# Substitutions in a nanobody directed at an Anopheles AGAP010775-PA-like protein

A surface that mixes aromatic rings with charged side chains poses a chemical problem: a binder has to cover the rings without leaving buried polar groups short of partners. The site examined here, formed by the strands and loops of an AGAP010775-PA-like protein from Anopheles, was of this kind. All structures were modelled, and each outcome reflects a computed assessment of the interface, not a measured affinity.

Target sequence (possibly a single domain): MISVYCEQSAYGGGWIVFQHRFNGEEDFYRNWVDYRDGFGSLDGEFWLGLENLHQLTSSRKHELMIVVIDTRGNYGYAHYDHFVIDDESENFKLKIVGRYEGTARDTLKQRLGDKFTTKDEDNDGWIYGNCAVSWKGAWWYDSCGSSDLNGPYAKSRKQSIAMTWDNFSGRSLTYTRMMIRHVD

Starting nanobody (VHH, 123 residues): QVQLQESGGGLVQPGGSLRLSCAASGDISSMASMGWYRQAPGHQRELVAVKQDGPATRYTESVKGRFTISRDNARKMVYLQMNSLKPEDTAVYYCNAKEIIVRRGRPTEYDYWGQGTQVTVSS

The predicted pose of the binder on its target:
């Protein structure tokens, strides 16, 4: 049994939030075990855990909603009508990323089939190093890609490595929320 | 449809304070974000303060430490407390709410805007 943060009102309700960032107080530069099992606080910034995410998305069909806001206050969202990740034996690979609709542009579909990488578990497609170490985050990197919602929270506009959702605005993000909802 | 109505604008001296209110005609708990924007003549509308879903609150840099946004869902109200006002804060202030509803796997975005309230900080 796990405690979850449910969004019951916005976006039509019924969502399980699995990632939330808005102030930079939680450290997201974490090891594999932390990304597998979850970290942070449900009333603050947190990551639910890849194992929980796998169990939820593989047991029933789920849709995915990602909400981002950049340093200028530009609001964007990305909706995918089906979202599944594989289990740990497949390194939580992105198994299904469905049809995109939104305003933040689609940066996740290109990662279909990519495995999750953390600073201590290199499963990316980059032959010269570990994307998680280079970008100080954790994601379904290839070599390395242009999206990383688990990257550093930007404390100033001069910070060169930060949470990004490329093709959205070209600016660092100050807010992220990732959430899933089962589809009847 | 939700209608938004601002109040509390007016003329104030530099260093003064005002509290803007935004009354909503319906439930606001479902809004993905609610906030305040402002527009001076000849300028584009700019974000002032926004409360996103969850605990997240954001201010534009020029008002940080001086303005405070708050939200009262029970009263269907959003407020902007503006302290230490400067002539540069002179603008029409608009209340905004954004609702995103996902139905049958399709998101639809609804934007609601008030008519605005004038804030004038005399030099």
């Amino acid at each position: 049994m796990i405690s979850v943060y449910c969004e019951q009102s916005a976006y039509g309700g019924g969502w399980i939030v699995f990632q939330h960032r808005f102030n930079g107080e939680e450290d997201f530069y974490r090891n594999w075990v932390d990304y597998r099992d979850g970290f942070g606080s449900l009333d603050g910034e947190f990551w639910l855990g890849l194992e929980n995410l796998h169990q939820l998305t593989s047991s029933r069909k789920h849709e995915l909603m990602i909400v981002v806001i950049d340093t200028r206050g530009n609001y964007g969202y990305a909706h995918y009508d089906h979202f599944v990740i594989d289990d740990e034996s497949e390194n939580f690979k992105l198994k299904i990323v469905g049809r995109y609709e939104g305003t933040a542009r689609d940066t996740l579909k290109q990662r279909l089939g990519d495995k999750f990488t953390t600073k201590d578990e290199d499963n990316d497609g980059w032959i010269y190093g570990n994307c998680a170490v280079s970008w100080k985050g954790a994601w379904w990197y290839d070599s390395c890609g242009s999206s990383d919602l688990n990257g550093p929270y930007a404390k100033s506009r001069k910070q060169s490595i930060a949470m990004t959702w490329d093709n959205f605005s070209g600016r660092s993000l100050t807010y992220t929320r990732m959430m899933i909802r089962h589809v009847d | 449809q939700v209608q938004l109505q601002e109040s509390g604008g007016g003329l104030v001296q530099p260093g003064g304070s005002l509290r803007l209110s935004c009354a909503a005609s319906g439930d606001i708990s479902s809004m993905a974000s609610m906030g305040w924007y402002r527009q001076a003549p000849g300028h584009q509308r700019e974000l002032v303060a926004v409360k996103q879903d969850g605990p997240a609150t954001r201010y534009t840099e020029s008002v940080k430490g001086r303005f405070t946004i708050s939200r009262d869902n029970a009263r269907k109200m959003v407020y902007l407390q503006m302290n230490s006002l400067k002539p540069e804060d002179t603008a029409v202030y608009y209340c905004n709410a954004k609702e995103i509803i996902v139905r049958r796997g399709r998101p639809t975005e609804y934007d609601y805007w008030g008519q605005g309230t004038q804030v004038t900080v005399s030099s």

Residues were numbered sequentially along each chain, without an antibody numbering scheme. Each mutant was made from, and compared with, the best design so far, called the template. Substituted residues always belonged to the nanobody, and their contact partners to the target.

## Arginine at 98

The first mutant carried arginine in place of Lys98, a CDR3 residue that rested against target Tyr75. Predicted binding was reduced, and no reliable pose emerged. The charge was conserved, and the contacts offered no explanation.

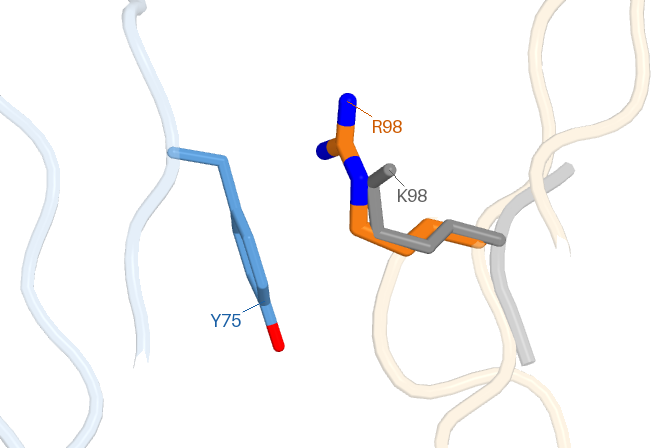
Arginine in place of Lys98 beside target Tyr75, with the old side chain gray, the new one orange and target residues blue. Only one of the repeated predictions is pictured each time, with dashes for its possible hydrogen bonds; the description keeps to bonds found in a majority of the models.

## Tryptophan at 102

Tryptophan was tested in place of CDR3 Val102, which packed against target Trp15 and His79 and made a backbone hydrogen bond to Arg181. This reduced predicted binding and left the pose uncertain. An indole was probably too large for the space valine occupied.

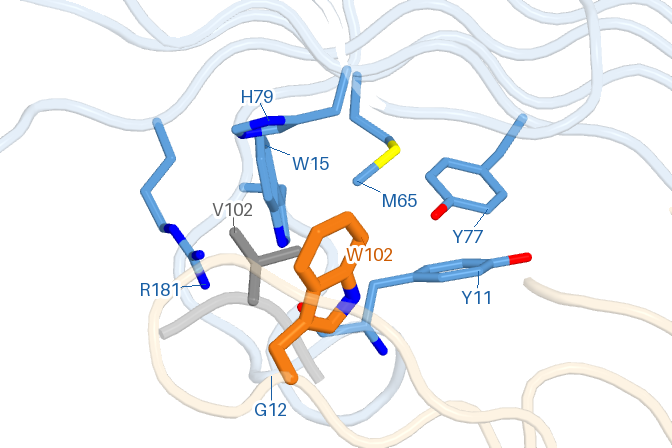
Tryptophan in place of Val102, near target Trp15, His79 and Arg181.

## Glycine at 53, tryptophan at 105

Glycine in place of CDR2 Asp53 was paired with tryptophan in place of CDR3 Gly105. The aspartate formed a salt bridge with target Arg177 while lying near like-charged Glu7; the glycine backbone bonded to His79. Predicted binding was reduced, with no dependable model of the complex. Either the lost ion pair or the added bulk could have been responsible.

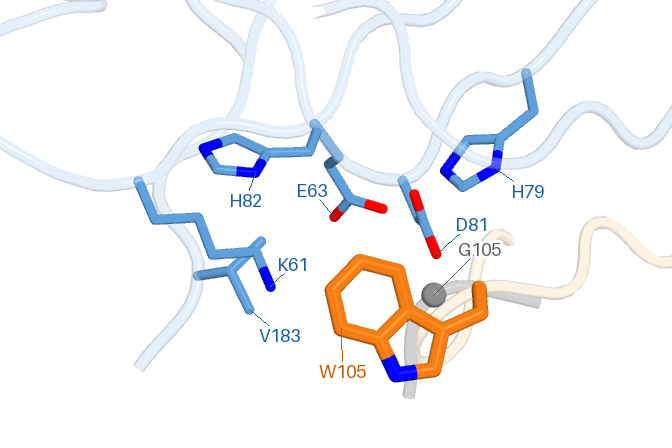
Tryptophan in place of Gly105, near target Glu63, His79, Asp81 and Val183.

## Isoleucine at 102

Isoleucine in place of Val102 added one carbon beside target Trp15 and His79. The mutant showed reduced predicted binding and could not be placed reliably. Sensitivity to so conservative a substitution suggested a closely fitted position.

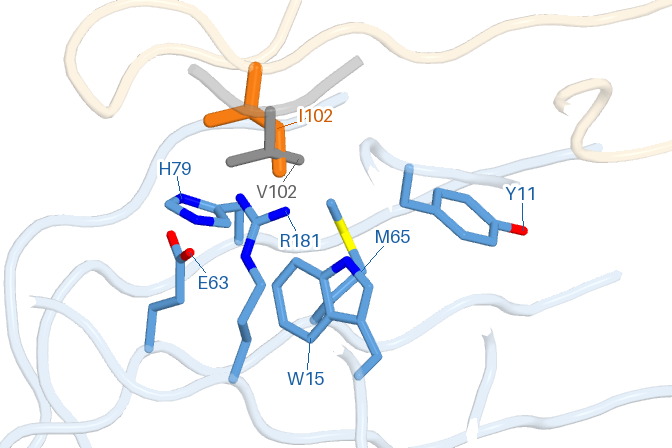
Isoleucine in place of Val102, near target Tyr11, Trp15 and His79.

## Asparagine at 29, alanine at 30, methionine at 32, glutamine at 109

CDR1 received asparagine in place of Ser29, alanine in place of Ser30 and methionine in place of Ala32, while CDR3 received glutamine in place of Glu109. The serines grazed the target loop around Ser9, Ala32 lay against Tyr11, and Glu109 against Tyr77. The result was reduced predicted binding and an unsettled pose. Methionine may have crowded Tyr11, but it was not tested alone.

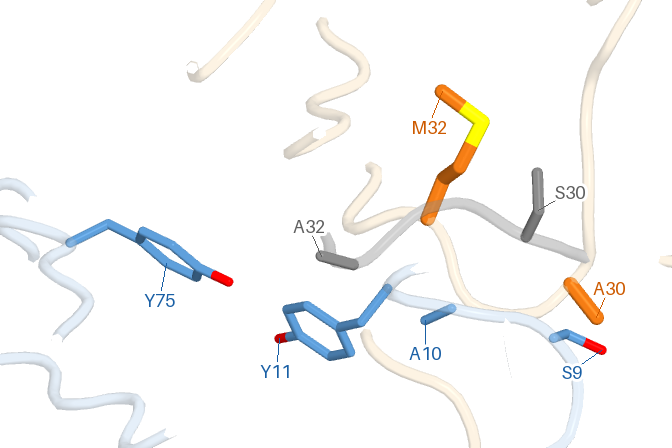
Alanine in place of Ser30 and methionine in place of Ala32, laid onto the earlier pose beside target Ser9, Ala10 and Tyr11.

## Isoleucine at 55

This mutant had isoleucine in place of Pro55, the CDR2 residue lying against target Phe22. Predicted binding was greatly improved, and the mutant became the template. Ile55 reached both Phe22 and Tyr175, while nanobody Gln52 gained a hydrogen bond to the target Gly73 backbone and nanobody Asp53 no longer lay close to Glu7. A branched hydrocarbon probably covered the aromatic patch better, and removing proline's backbone constraint may have helped the loop settle.

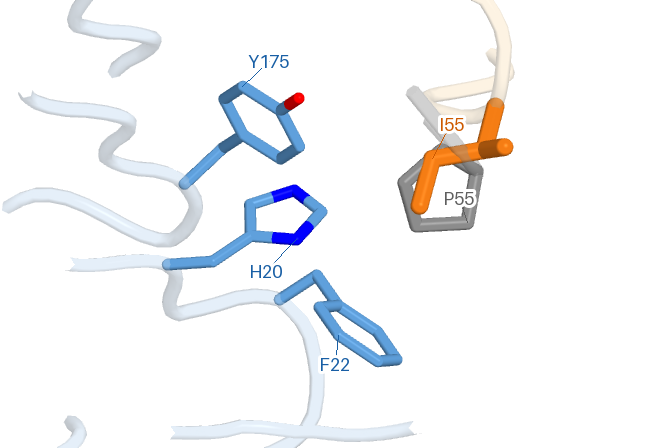
Isoleucine in place of Pro55 near target His20, Phe22 and Tyr175, with the old binder laid onto the new pose.

## Arginine at 98, in the Ile55 template

Arginine was again put in place of Lys98, which now had no persistent target contact. Predicted binding was essentially unchanged, and the template was kept. Arginine also failed to engage the target, which probably explained the indifference.

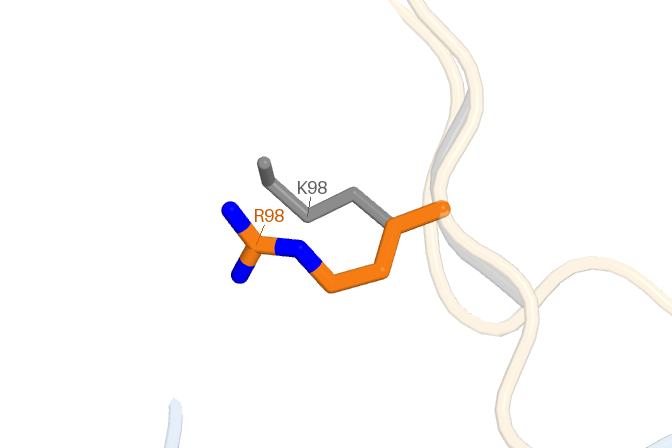
Arginine in place of Lys98, with no target residue close enough to be drawn.

## Valine at 52, isoleucine at 58, methionine at 100, leucine at 105

CDR2 took valine in place of Gln52 and isoleucine in place of Arg58; CDR3 took methionine in place of Ile100 and leucine in place of Gly105. Gln52 had touched target Ile69 and Tyr75, and it and Arg58 had bonded to the backbone at Gly73 and Arg72, respectively. Ile100 had packed against Tyr11, Tyr75 and Tyr77, and the Gly105 backbone had bonded to Arg99.

Predicted binding improved, and all four substitutions were carried forward. In a shifted pose, Val52 met target Ile69 and Tyr175, Ile58 met Thr174 and Tyr175, and Leu105 reached Glu63, Asp81 and Val183. Met100 preserved a backbone-to-backbone hydrogen bond with Tyr11, and nanobody framework residues Tyr37 and Leu47 engaged the target loop at Gly73. Broader nonpolar coverage was a plausible cause, although no single substitution could be credited.

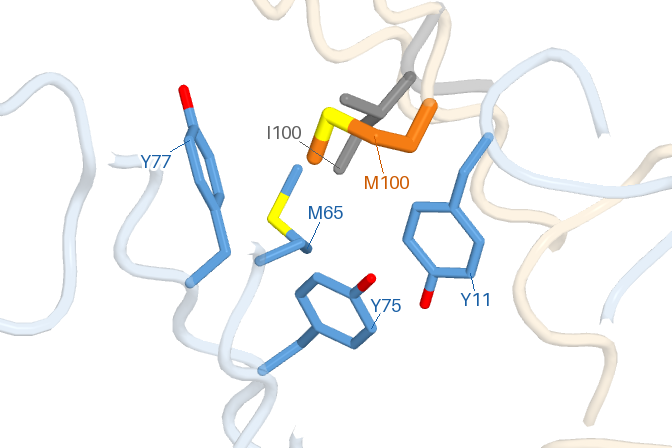
Methionine in place of Ile100, among target Tyr11, Met65, Tyr75 and Tyr77.

## Isoleucine at 30, glycine at 55, isoleucine at 105, alanine at 109

This mutant combined isoleucine in place of Ser30, glycine in place of Ile55, isoleucine in place of Leu105 and alanine in place of Glu109. Ile55 had by now settled against target Tyr5, His20, Phe22 and Asp43. Ser30 brushed the Ser9 loop, Leu105 lay on Glu63, Asp81 and Val183, and Glu109 on Tyr77.

Predicted binding was sharply reduced. Ile105 and Ala109 kept their predecessors' partners and Ile30 stayed peripheral, but Gly55 made no lasting contact, and nanobody Asp53 lost its bond to target His20. Vacating the aromatic patch was the likeliest cause.

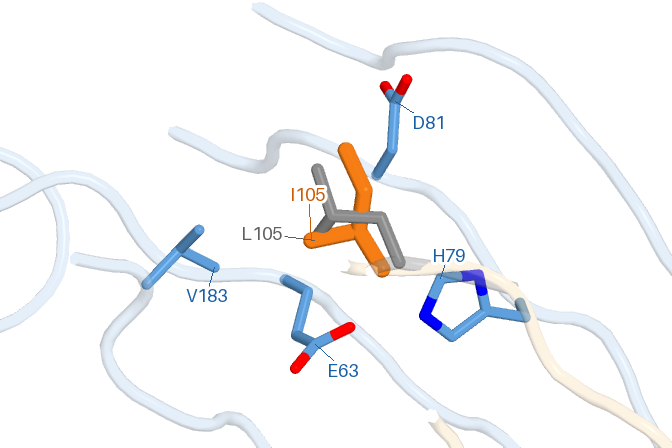
Isoleucine in place of Leu105, near target Glu63, Asp81 and Val183.

## Glutamine at 102

Glutamine was introduced in place of Val102, which still packed against target Trp15 and His79. A large reduction in predicted binding followed. Gln102 formed hydrogen bonds with Glu63, His79 and Arg181 but gave up the Trp15 packing, and nanobody Met100 lost its backbone bond to target Tyr11. The polar bonds apparently could not replace a compact nonpolar fit.

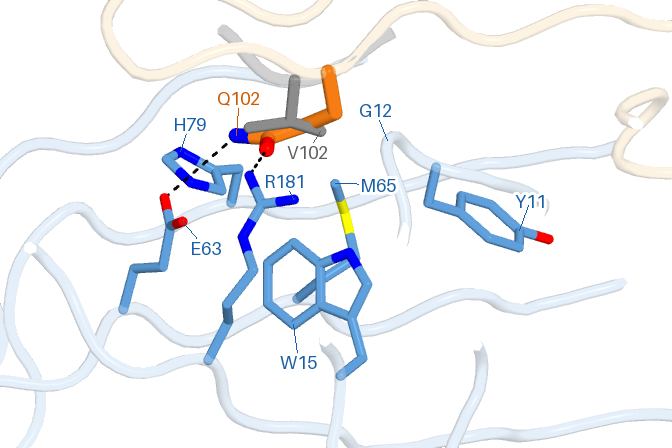
Glutamine in place of Val102, near target Trp15, Glu63, His79 and Arg181.

## Tryptophan at 53, asparagine at 107

Tryptophan in place of Asp53 was combined with asparagine in place of CDR3 Pro107. The aspartate bonded to target His20 and Tyr175 and paired with Arg177; the proline lay against Tyr77, His79 and Glu101. Predicted binding was reduced. Trp53 spread over a patch including Tyr5, Val17 and His20, and Asn107 bonded to His79 and Glu101. However, the aspartate's polar bonds were gone and nanobody Ile55 lost contact with target Tyr5 and His20, so the indole may have displaced a useful neighbor.

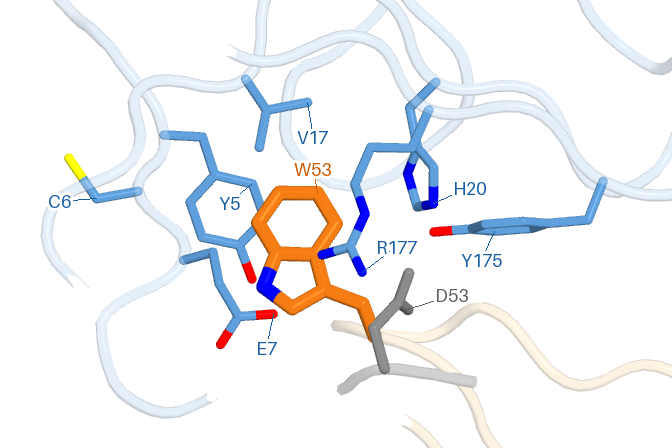
Tryptophan in place of Asp53, near target Tyr5, His20, Tyr175 and Arg177.

## Valine at 107

Valine alone was placed in the position of Pro107, against target Tyr77, His79 and Glu101. Predicted binding was about the same, so the substitution was not retained. Val107 kept those partners, reached Met65 and formed a backbone hydrogen bond to Glu101, plausibly through the amide hydrogen that proline lacks. These additions brought no clear net benefit.

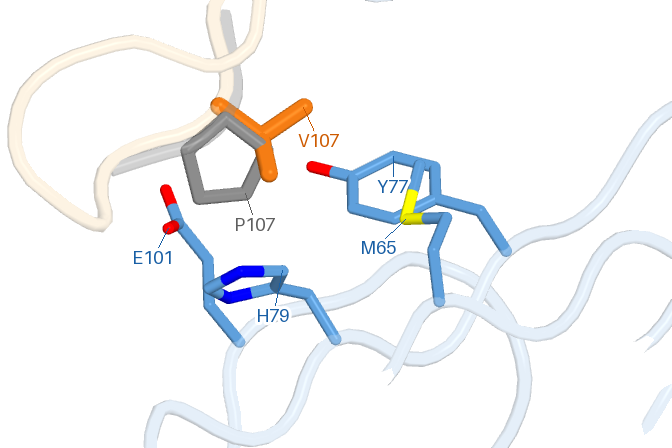
Valine in place of Pro107, near target Met65, Tyr77, His79 and Glu101.

## Proline at 30, tyrosine at 102, phenylalanine at 105, glutamate at 107

The substitutions were proline in place of Ser30, tyrosine in place of Val102, phenylalanine in place of Leu105 and glutamate in place of Pro107. The serine was peripheral, whereas the CDR3 residues covered target Trp15, Val183 and Glu101, respectively, among other partners. Predicted binding was strongly reduced, and no credible pose was found. Crowding at nanobody position 102 and repulsion between the new glutamate and target Glu101 were both possible.

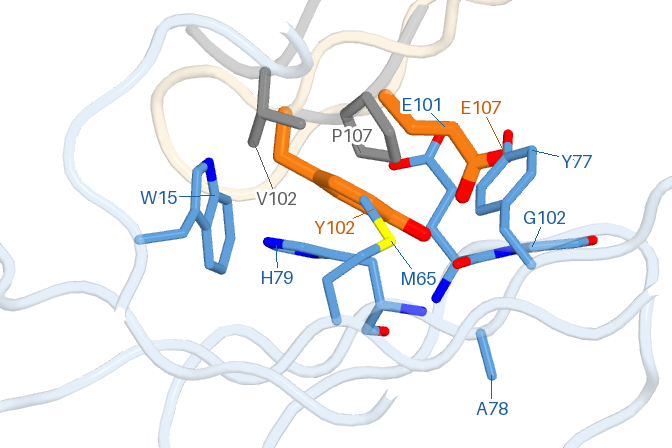
Tyrosine in place of Val102 and glutamate in place of Pro107, laid onto the earlier pose near target Trp15, His79 and Glu101.

## Leucine at 52, proline at 55, valine at 100, glycine at 105

Leucine in place of Val52 and valine in place of Met100 accompanied two reversions, proline in place of Ile55 and glycine in place of Leu105. The outgoing residues packed against target Ile69 and Tyr175 (Val52), Tyr11 and Tyr77 (Met100), the Phe22 patch (Ile55) and the surface around Val183 (Leu105).

This set reduced predicted binding. Leu52 held the same partners and Val100 traded Tyr77 for Tyr75, but Pro55 fell short of Tyr5 and His20, and Gly105 only skimmed the surface. Nanobody Asp53 also lost its bonds to target His20 and Tyr175. Thinner packing at the reverted positions probably contributed.

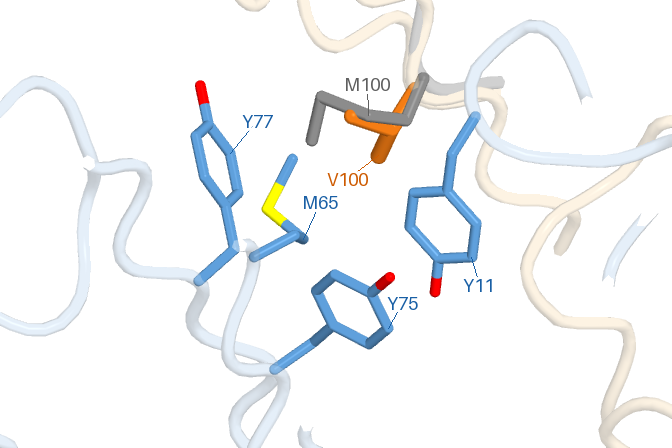
Valine in place of Met100, near target Tyr11, Tyr75 and Tyr77.

## Alanine at 30, leucine at 31, phenylalanine at 55, proline at 105

This mutant had alanine in place of Ser30, leucine in place of Met31, phenylalanine in place of Ile55 and proline in place of Leu105. The CDR1 pair lightly touched target Ala10, while Ile55 occupied the Phe22 patch and Leu105 lay on Glu63, Asp81 and Val183. Predicted binding was markedly reduced. The CDR1 contacts stayed marginal and Phe55 retained isoleucine's partners, but Pro105 had no stable contact. That loss, or a distorted CDR3, may have mattered most, though a poorer fit of phenylalanine could not be excluded.

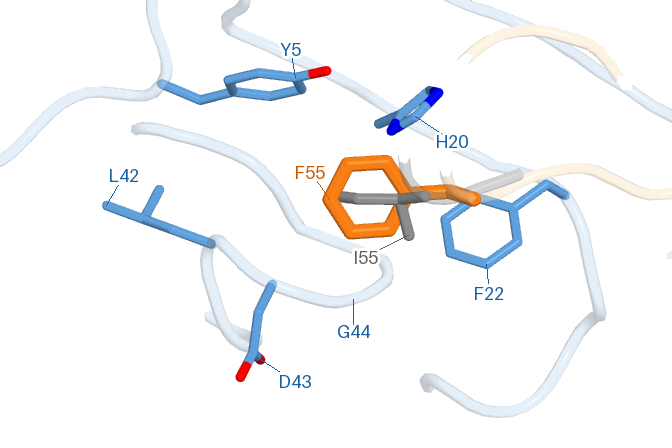
Phenylalanine in place of Ile55, near target Tyr5, His20, Phe22 and Asp43.

## Asparagine at 100, leucine at 102, isoleucine at 107, valine at 109

CDR3 received asparagine in place of Met100, leucine in place of Val102, isoleucine in place of Pro107 and valine in place of Glu109. Together the original residues covered target Tyr11, Trp15, Tyr77, His79 and Glu101. The mutant had greatly reduced predicted binding and no trustworthy pose. A polar amide among the tyrosines and another enlargement of Val102 were plausible, but inseparable, causes.

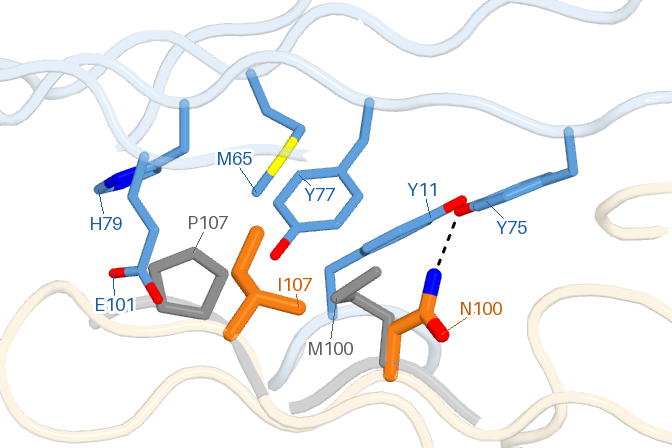
Asparagine in place of Met100 and isoleucine in place of Pro107, near target Tyr11, Tyr77, His79 and Glu101.

## Arginine at 98, valine at 107

Arginine in place of Lys98 was paired with valine in place of Pro107. In this template the lysine touched target Tyr75, and the proline Tyr77, His79 and Glu101. Predicted binding was improved, and the pair entered the template. Both residues kept those partners, and Val107 again added a backbone bond to Glu101. Because valine alone had been neutral, arginine appeared to help in this setting, perhaps by laying its flat guanidinium against Tyr75. The contacts did not explain why it had been unfavorable in the starting design.

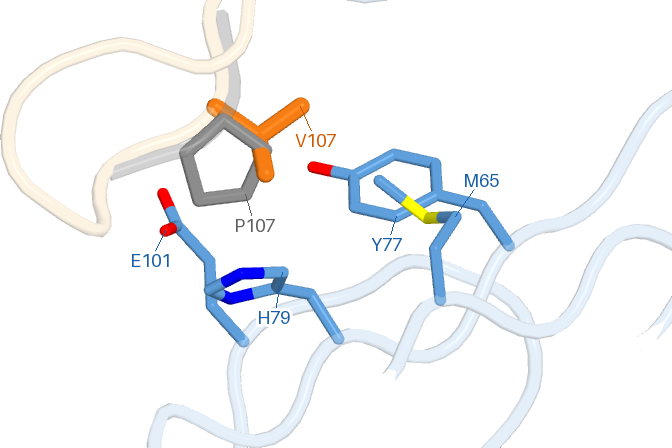
Valine in place of Pro107, beside target Tyr77, His79 and Glu101.

## Glycine at 30 and 33, alanine at 53, tyrosine at 106

Glycines in place of Ser30 and Ser33 were combined with alanine in place of Asp53 and tyrosine in place of Arg106. The serines had little or no target contact, Asp53 bonded to target His20 and Tyr175, and Arg106 lay near like-charged Arg99. Predicted binding was reduced, and the template stood. The glycines and tyrosine made only glancing contacts, Ala53 made just a backbone bond to Arg177, and nanobody Met100 lost its bond to target Tyr11. Losing the aspartate's hydrogen bonds may have outweighed any relief of charge repulsion.

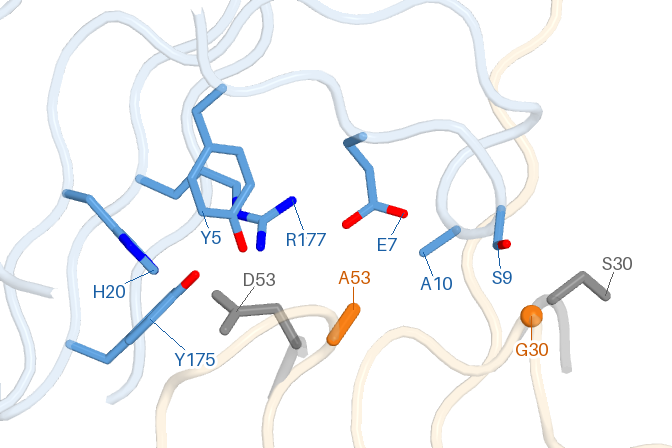
Alanine in place of Asp53 and glycine in place of Ser30, near target Ser9, His20, Tyr175 and Arg177.

## The resulting design and the preferences of the site

The best design carried Val52, Ile55, Ile58, Arg98, Met100, Leu105 and Val107. Its predicted binding was greatly improved over the start, and its interface was modelled with confidence.

Final sequence: QVQLQESGGGLVQPGGSLRLSCAASGDISSMASMGWYRQAPGHQRELVAVKVDGIATIYTESVKGRFTISRDNARKMVYLQMNSLKPEDTAVYYCNAREMIVRRLRVTEYDYWGQGTQVTVSS

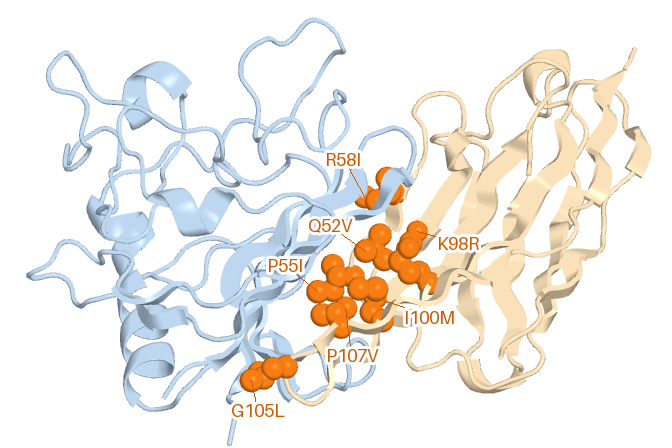
The final complex, with the target pale blue, the binder pale orange and side chains that differ from the start shown as orange spheres.

In CDR2, the predictions favored branched aliphatic side chains over the target's aromatic patch. The clearest case was Ile55, against target Tyr5, His20 and Phe22; Val52 and Ile58, adopted within a group, flanked target Tyr175. Among them, nanobody Asp53 supplied hydrogen bonds to target His20 and Tyr175, and every mutant lacking it fared worse, although each carried other substitutions.

In CDR3, the predictions favored nonpolar Met100 among target Tyr11, Tyr75 and Tyr77, compact Val102 against Trp15, and Leu105 reaching Val183. Arg98 on target Tyr75 and Val107 beside Glu101 were favored as a pair. The models argued most directly against a larger or polar residue at nanobody position 102 and, from combined mutants, against glycine or proline at 55 and 105. Extra hydrogen bonds brought no predicted benefit when they came at the expense of existing packing and the backbone pairing with target Tyr11.